Mutating a nanobody against somatic embryogenesis receptor kinase 1

The target, from the plant protein somatic embryogenesis receptor kinase 1: MGSLSRLILSHNPLGGKIPESLGKLGNLFALELQGNGLSGEIPKEPTEAKNLGIVKLSENGLSGEIPEGILNLENLKEFDVSRNELSGKIPRYKIKLSASSFAGNPGLCGDPLAPCNN

The starting nanobody: QVQLQESGGGLVQAGGSLRLSCAASGSTSNLYIMGWYRQAPGKEREQVAGIFLGTPYNYADSVKGRFTISRDNDTVYLQMNSLKPEDTAVYYCAAARILSDSDSDNPLYWGQGTQVTVSS

Co-folded model of the target and the binder:
């Protein structure tokens, strides 16, 4: 069970929140849950999945802020949270990401999106 | 490749209990996600509870403290206690088989549904 490296389950009506137990998968490299009607916040505390390189969570109803720890994972190379209900300032990040990775979140602001009003 | 068969639905008086079962068959290795969903007439389908890597998660607020999801091998259960008329719905079992060594997308498999009717 702990050897799971790719969790790719897109465009299904999975619903609910992202399970926090995903953060305990130390070998997880790819998490692709786009288009699942997910809600709630992206988990920030159980980031034991230090090898994550691909995070695709677009086309859900995710809310709250983007955790800085996920954007600064050492092996991160693909990140897409577009078309959600995320809010707040986009944390600083090291990799090259375009506005399309964050687009469609009316509450998000800061580079590469429009500046925050506050 | 995965077939899901629900059982245990029926008619019950308010305050009563039912236990739903869902047996998975076919290619059942790596069923990492299983769960129960329900759809009442005229409403959108909602997740009742899920179980991921053996750990229950995402109980709907309306069922917390009354319903319990559990799993034994390839069978997932929903124990429903203190039933209310608002619990009347078709209950669906769902499962995902996750093939970790592939870039292929994985489908969510669904059962045919079992009717639960709670009379007042």
């Amino acid at each position: 069970m702990g050897s799971l490296s790719r969790l790719i389950l897109s465009h299904n009506p999975l619903g609910g929140k992202i399970p926090e137990s995903l953060g305990k998968l130390g070998n997880l490299f790819a998490l692709e849950l786009q288009g699942n009607g997910l809600s709630g916040e992206i988990p920030k505390e159980p980031t034991e999945a230090k090898n994550l390189g691909i995070v695709k969570l677009s086309e859900n109803g995710l809310s709250g802020e983007i955790p800085e720890g996920i954007l600064n994972l050492e092996n991160l190379k693909e990140f897409d949270v577009s078309r959600n209900e995320l809010s707040g300032k986009i944390p600083r990040y090291k990799i090259k990401l375009s506005a399309s990775s964050f687009a469609g979140n009316p509450g998000l602001c800061g580079d590469p999106l429009a500046p925050c009003n506050n | 490749q995965v077939q899901l068969q629900e059982s245990g639905g029926g008619l019950v008086q308010a305050g009563g209990s039912l236990r739903l079962s869902c047996a998975a068959s076919g290619s059942t290795s790596n069923l990492y996600i299983m769960g129960w969903y329900r759809q009442a007439p005229g409403k959108e389908r909602e997740q009742v509870a899920g179980i991921f890597l053996g750990t229950p998660y995402n109980y709907a607020d309306s069922v917390k403290g009354r319903f319990t999801i559990s799993r034994d091998n390839d069978t997932v259960y929903l124990q429903m206690n203190s039933l209310k008329p608002e619990d009347t719905a078709v209950y669906y079992c769902a499962a995902a088989r996750i093939l970790s060594d592939s870039d292929s997308d994985n489908p969510l498999y669904w059962g045919q549904g079992t009717q639960v009717t709670v009379s007042s």

Every structure and binding effect here is computed, and none comes from experiment. Numbering is sequential along each chain, with no antibody scheme, and all mutations are in the binder.

The target site runs from Met1 and Leu4 through a strand at Ser5 to Ile8, along a loop including Leu9, Leu14 and Pro19, to helical Ser21 and Leu22 and nearby Leu25. The binder's CDR3 lies along the strand, CDR2 covers the helical end, and framework Tyr37 and Trp110 meet the loop. Each trial is compared with the parent, the best design so far.

Q: What do D105N/L108V do in CDR3?

A: Predicted binding is reduced. In the parent, Asp105 hydrogen-bonds to target Ser10, and Leu108 rests against target Asn12 and Leu14. A shorter valine may reach that loop less well, but the variant has no reliable structure to check. The parent stays.

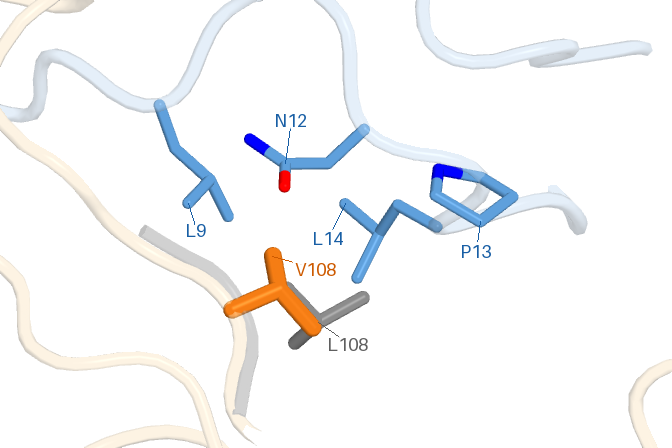
L108V overlaid on the parent's pose, with the old side chain gray, the new one orange, and target Leu9, Asn12, Pro13 and Leu14 blue. In every panel, a dashed line is a polar contact in that particular model; some don't hold up in repeat predictions, and the text doesn't count them.

Q: How about L53F/I98T, in CDR2 and CDR3?

A: The calculation disfavors the pair, so it is dropped. Leu53 contacts target Met1 and Leu25, while Ile98 contacts target Leu4 and Leu7. Polar threonine plausibly suits those leucines less well, although the variant's placement is uncertain.

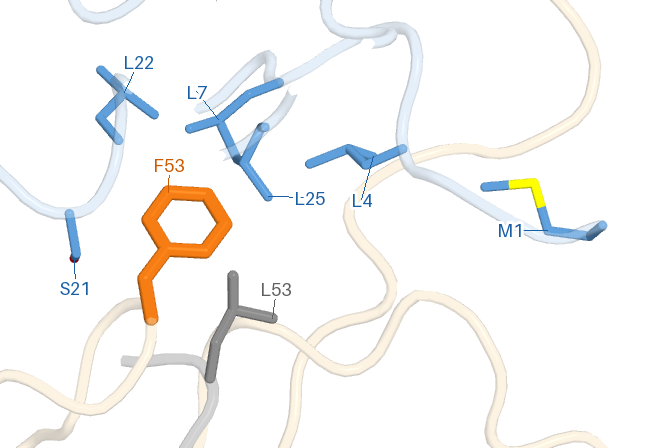
L53F with target Met1, Leu4, Leu22 and Leu25.

Q: What follows from L31I/Y32K in CDR1?

A: Predicted affinity increases, and this becomes the parent. Position 31 has no steady target contact with either side chain. Tyr32 lies against target Met1 and Leu4, whereas Lys32 only grazes Leu4. The contacts do not explain the gain.

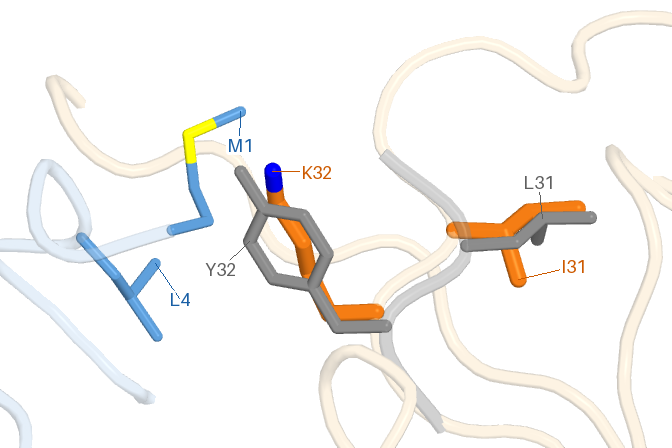
L31I/Y32K near target Met1 and Leu4.

Q: And I33L/S104Y, in CDR1 and CDR3?

A: This is expected to be a stronger binder, and both mutations are kept. Leu33 retains isoleucine's faint contact with target Leu9 and Leu14, though not Leu7. Tyr104, like serine, just brushes target Ile8. Lys32 now settles against target Leu4, so a subtle adjustment of CDR1 may contribute.

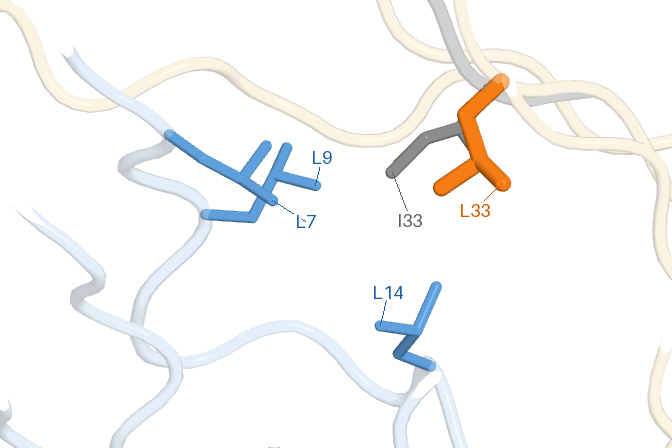
I33L with target Leu7, Leu9 and Leu14.

Q: What happens with Y57K/N58F/A96I?

A: Predicted affinity decreases sharply, and the parent stands. In CDR2, Tyr57 covers target Pro19 and Asn58 hydrogen-bonds to the backbone of target Lys17. In CDR3, Ala96 meets target Leu9. No dependable pose emerges, but losing a ring, losing a hydrogen-bonding amide and crowding a small position could each cost something.

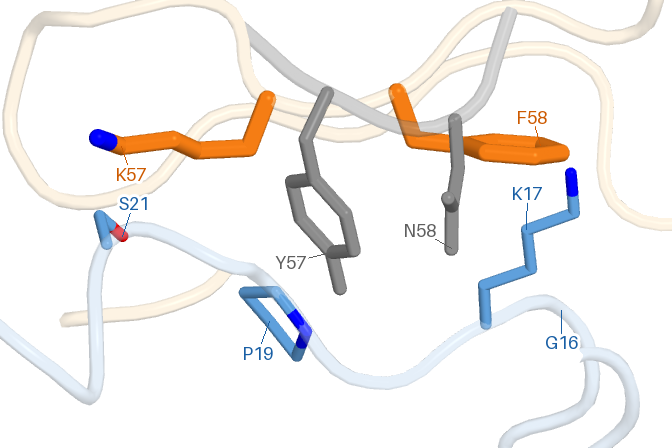
Y57K/N58F on the parent's pose, with target Gly16, Lys17 and Pro19.

Q: Where do S29D/D105S lead?

A: Predicted binding is improved, giving a new parent. Binder position 29, in CDR1, makes no lasting contact before or after. Ser105 gives up aspartate's packing against target Ile8 and Ser10 but keeps both hydrogen bonds to Ser10, suggesting that a hydroxyl suffices. Asn58 gains contact with target Gly16, and Ile98 replaces Ala96 against target Leu9. Neither mutation can be credited alone.

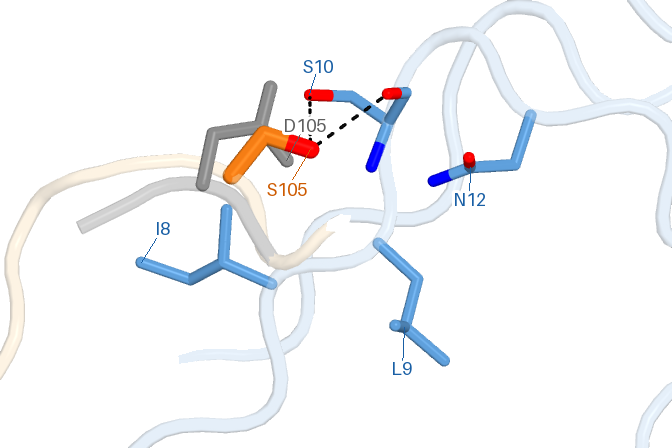
D105S with target Ile8, Leu9, Ser10 and Asn12.

Q: What do two arginines, L53R/Y57R, do in CDR2?

A: They are predicted to destabilize the complex greatly and are discarded. Leu53 and Tyr57 rest on target Leu25 and Pro19, respectively. These nonpolar partners probably offer little compensation for burying charge, though the variant cannot be placed reliably.

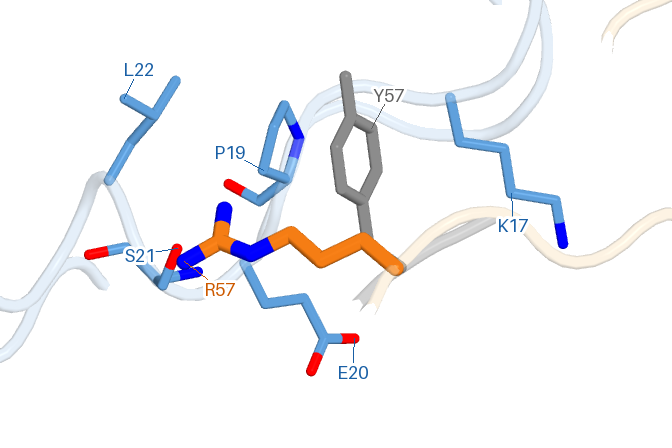
Y57R on the parent's pose, with target Lys17, Pro19 and Glu20.

Q: How do Y57W/D101G fare?

A: A weaker binder is expected, so the parent remains. Trp57 keeps target Pro19 and adds Leu22, while Gly101 in CDR3, like aspartate, hardly reaches target Arg6. However, Phe52, Leu53 and Asn58 lose their respective contacts with target Pro19, Leu25 and Gly16. The larger ring may displace its neighbors.

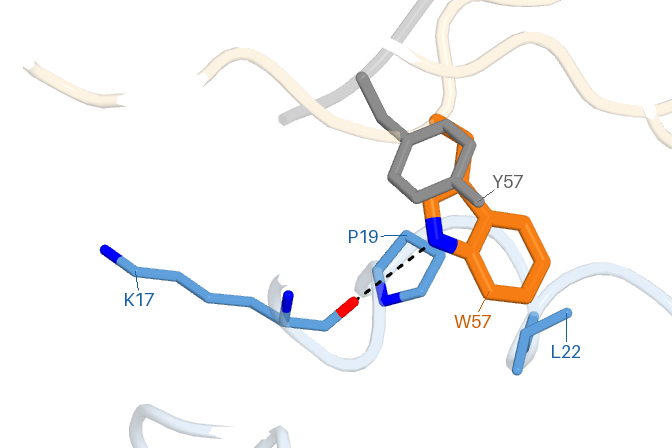
Y57W with target Lys17, Pro19 and Leu22.

Q: What about L33D/N58V/S105N, one in each CDR?

A: The calculation strongly disfavors the set, which is left behind without a trustworthy pose. Aspartate puts a charge where Leu33 skims target Leu9 and Leu14. Valine lacks the amide with which Asn58 can bond to target Lys17, and asparagine may disturb the bonds from Ser105 to target Ser10.

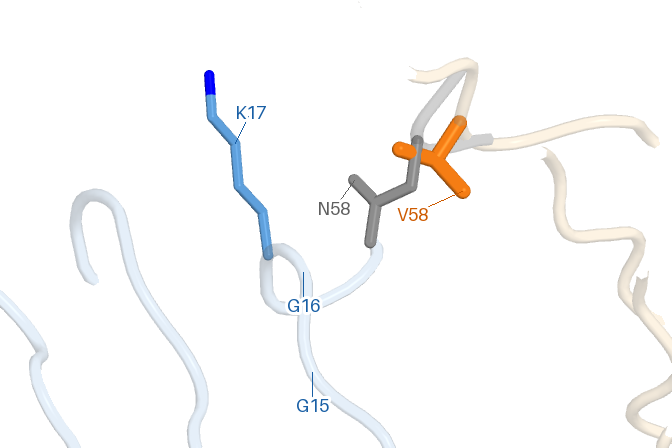
N58V on the parent's pose, with target Gly15, Gly16 and Lys17.

Q: What comes of K32L/P107Y, in CDR1 and CDR3?

A: Predicted binding is reduced, and neither is kept. Leu32 adds target Met1 to the Leu4 contact, and Tyr107 grazes target Leu9 as well as Asn12. Some packing grows elsewhere, but Ile98 leaves target Leu9, and Ser100 and Ser105 each lose a hydrogen bond, to target Ser5 and Ser10. These CDR3 losses may outweigh the gains.

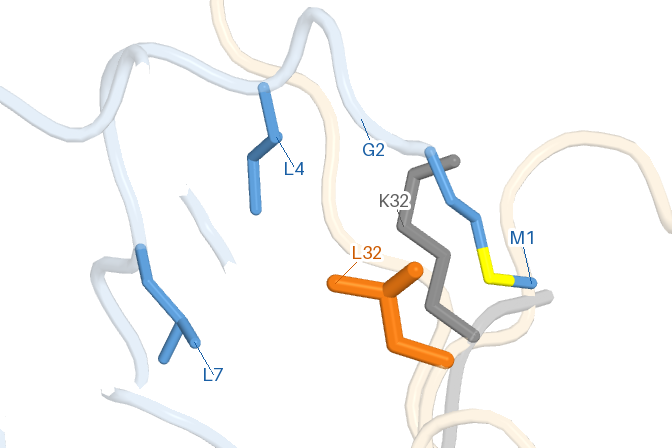
K32L with target Met1, Gly2, Leu4 and Leu7.

Q: How does CDR3 respond to Y104D/N106F?

A: Predicted affinity decreases, leaving the parent in place. Position 104 stays at the fringe of target Ile8. Asn106 hydrogen-bonds to target Ile8 and Asn12, largely through its backbone, whereas Phe106 merely brushes target Leu9 and Asn12. Ser105 also loses a bond to target Ser10, suggesting that the local backbone fit suffers.

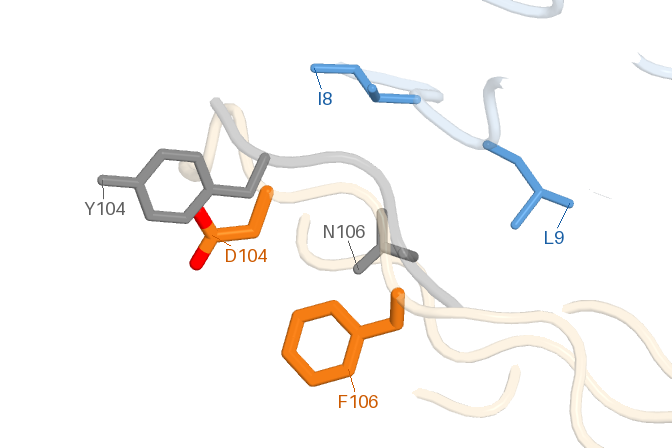
Y104D/N106F with target Ile8 and Leu9.

Q: What is the effect of F52L/I98R/L108R?

A: A far weaker binder is expected, and the set is dropped. Phe52 spans target Leu7, Pro19, Leu22 and Leu25. Ile98 meets target Leu4, Leu7 and Leu9, and Leu108 covers target Asn12 to Leu14. Arginines seem ill suited to these mostly nonpolar surfaces, but there is no credible pose to confirm it.

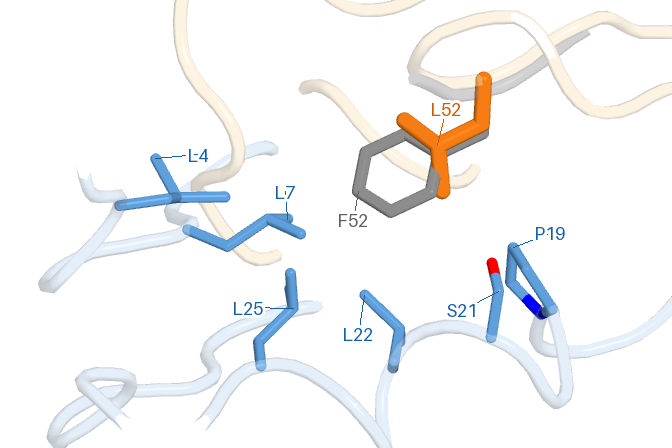
F52L on the parent's pose, with target Leu7, Pro19, Leu22 and Leu25.

Q: And F52M/L53S/D101L, across CDR2 and CDR3?

A: They are predicted to stabilize the complex and are carried forward. The pose shifts. Met52 keeps target Leu22 and Leu25, trading Leu7 and Pro19 for Ser21, while Ser53 lets go of target Leu25. Where Asp101 only grazes target Arg6, Leu101 nestles against target Leu4, Ser5, Arg6 and Phe29, and its backbone bonds to Arg6.

Leu99 also gains a backbone bond to target Arg6, and Leu33 and Ala96 gain packing as Lys32 and Ile98 lose some. The new hydrophobic anchor may drive the gain, but this trial does not isolate it.

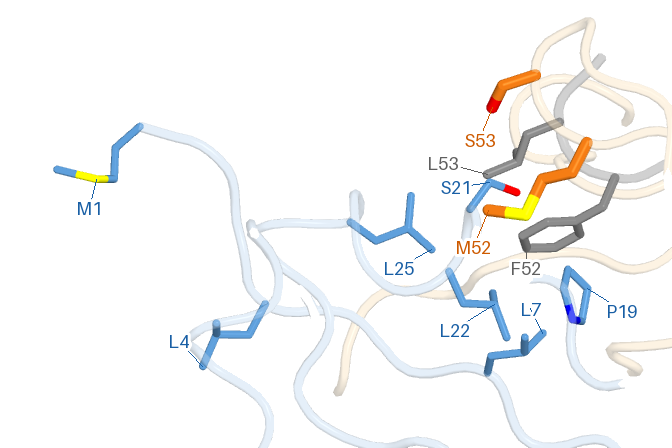
F52M/L53S with target Leu7, Pro19, Ser21, Leu22 and Leu25.

Q: What do the aromatic mutations L33Y/L101F bring?

A: Predicted binding is greatly reduced, so both leucines stay. Leu33 now sits against target Leu7, and Leu101 against target Leu4 to Arg6 and Phe29. Rings may be too bulky at either place, though the variant's geometry is unresolved.

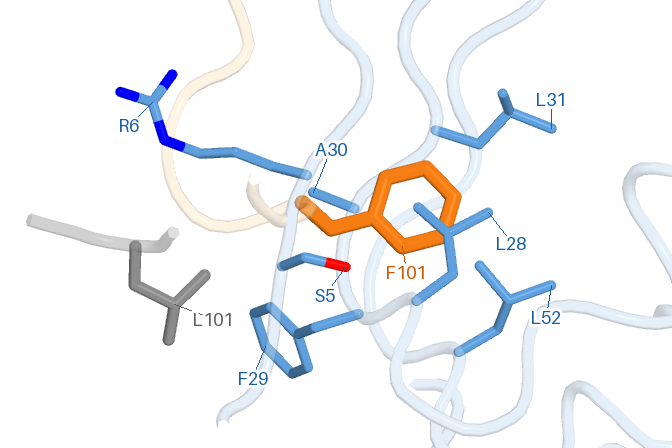
L101F on the parent's pose, with target Ser5, Arg6 and Phe29.

Q: How about S100Y/L108Y in CDR3?

A: The pair is heavily disfavored by the calculation and set aside. Tyr100 contacts target Ser3 but loses serine's backbone bond to target Arg6. Tyr108 adds target Leu9 and Leu14 to leucine's contact with Asn12. The wider packing may come at the expense of alignment along the strand.

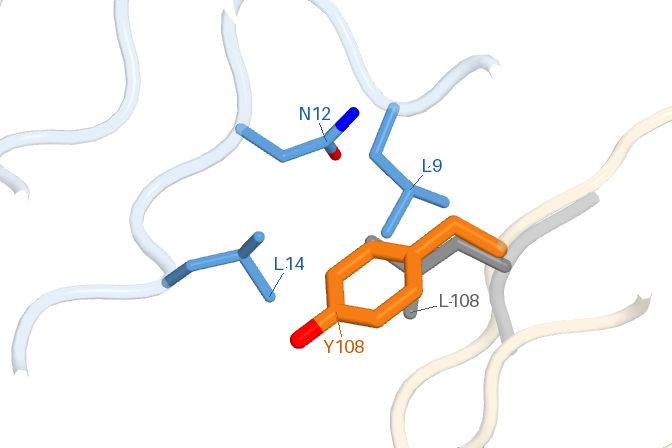
L108Y with target Leu9, Asn12 and Leu14.

Q: What results from I98N/L99I in the same loop?

A: Predicted affinity falls steeply, and the parent is retained. Ile98 lies against target Leu7, and Leu99 pairs its backbone with target Arg6. Asparagine removes hydrophobic surface, and beta-branched isoleucine could strain the pairing. Without a reliable pose, both remain inferences.

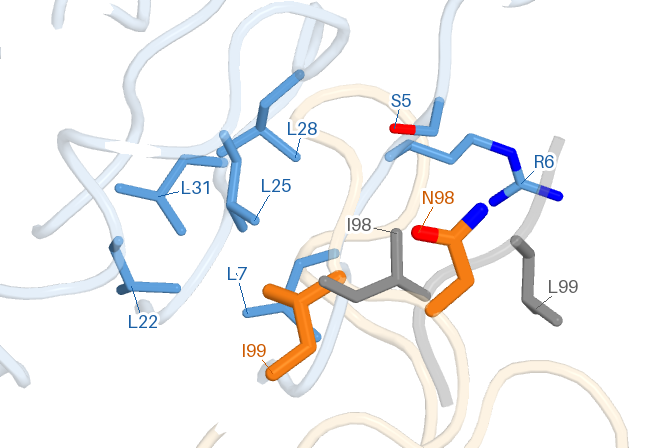
I98N/L99I on the parent's pose, with target Ser5, Arg6 and Leu7.

The best design carries S29D/L31I/Y32K/I33L/F52M/L53S/D101L/S104Y/D105S and is expected to be a far stronger binder than the starting nanobody.

Its sequence: QVQLQESGGGLVQAGGSLRLSCAASGSTDNIKLMGWYRQAPGKEREQVAGIMSGTPYNYADSVKGRFTISRDNDTVYLQMNSLKPEDTAVYYCAAARILSLSDYSNPLYWGQGTQVTVSS

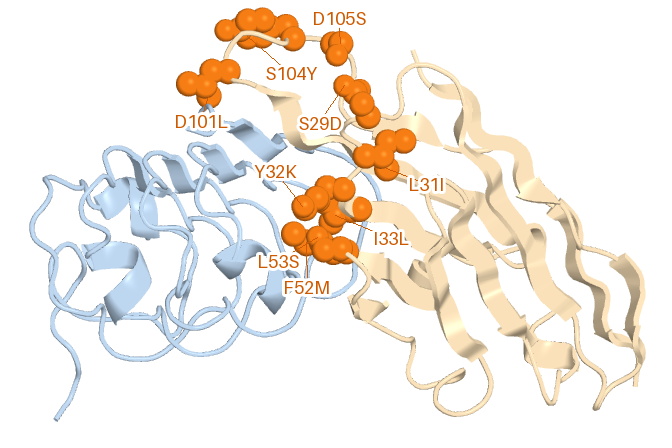
The final complex, with the target pale blue, the binder pale orange and side chains that differ from the start as orange spheres.

For this target, the predictions favor aliphatic side chains around the strand: binder Leu33 and Ile98 on target Leu7, small Ala96 and Pro107 on target Leu9, and Leu101 near target Leu4 and Phe29. The CDR3 backbone adds hydrogen bonds to target Arg6 from positions 99, 100, 101 and 103.

Along the loop, the favored design places Leu108, Trp110 and Tyr37 against target Asn12, Pro13 and Leu14. CDR2 supplies an amide, Asn58, for the backbone of target Lys17, a ring, Tyr57, for target Pro19, and nonpolar Met52 for target Leu22 and Leu25.

The predictions disfavor charged or polar replacements on the central leucine patch, and extra bulk that gains contacts while costing neighbors their packing or hydrogen bonds. Because every trial combines mutations, these preferences are inferred from the combinations.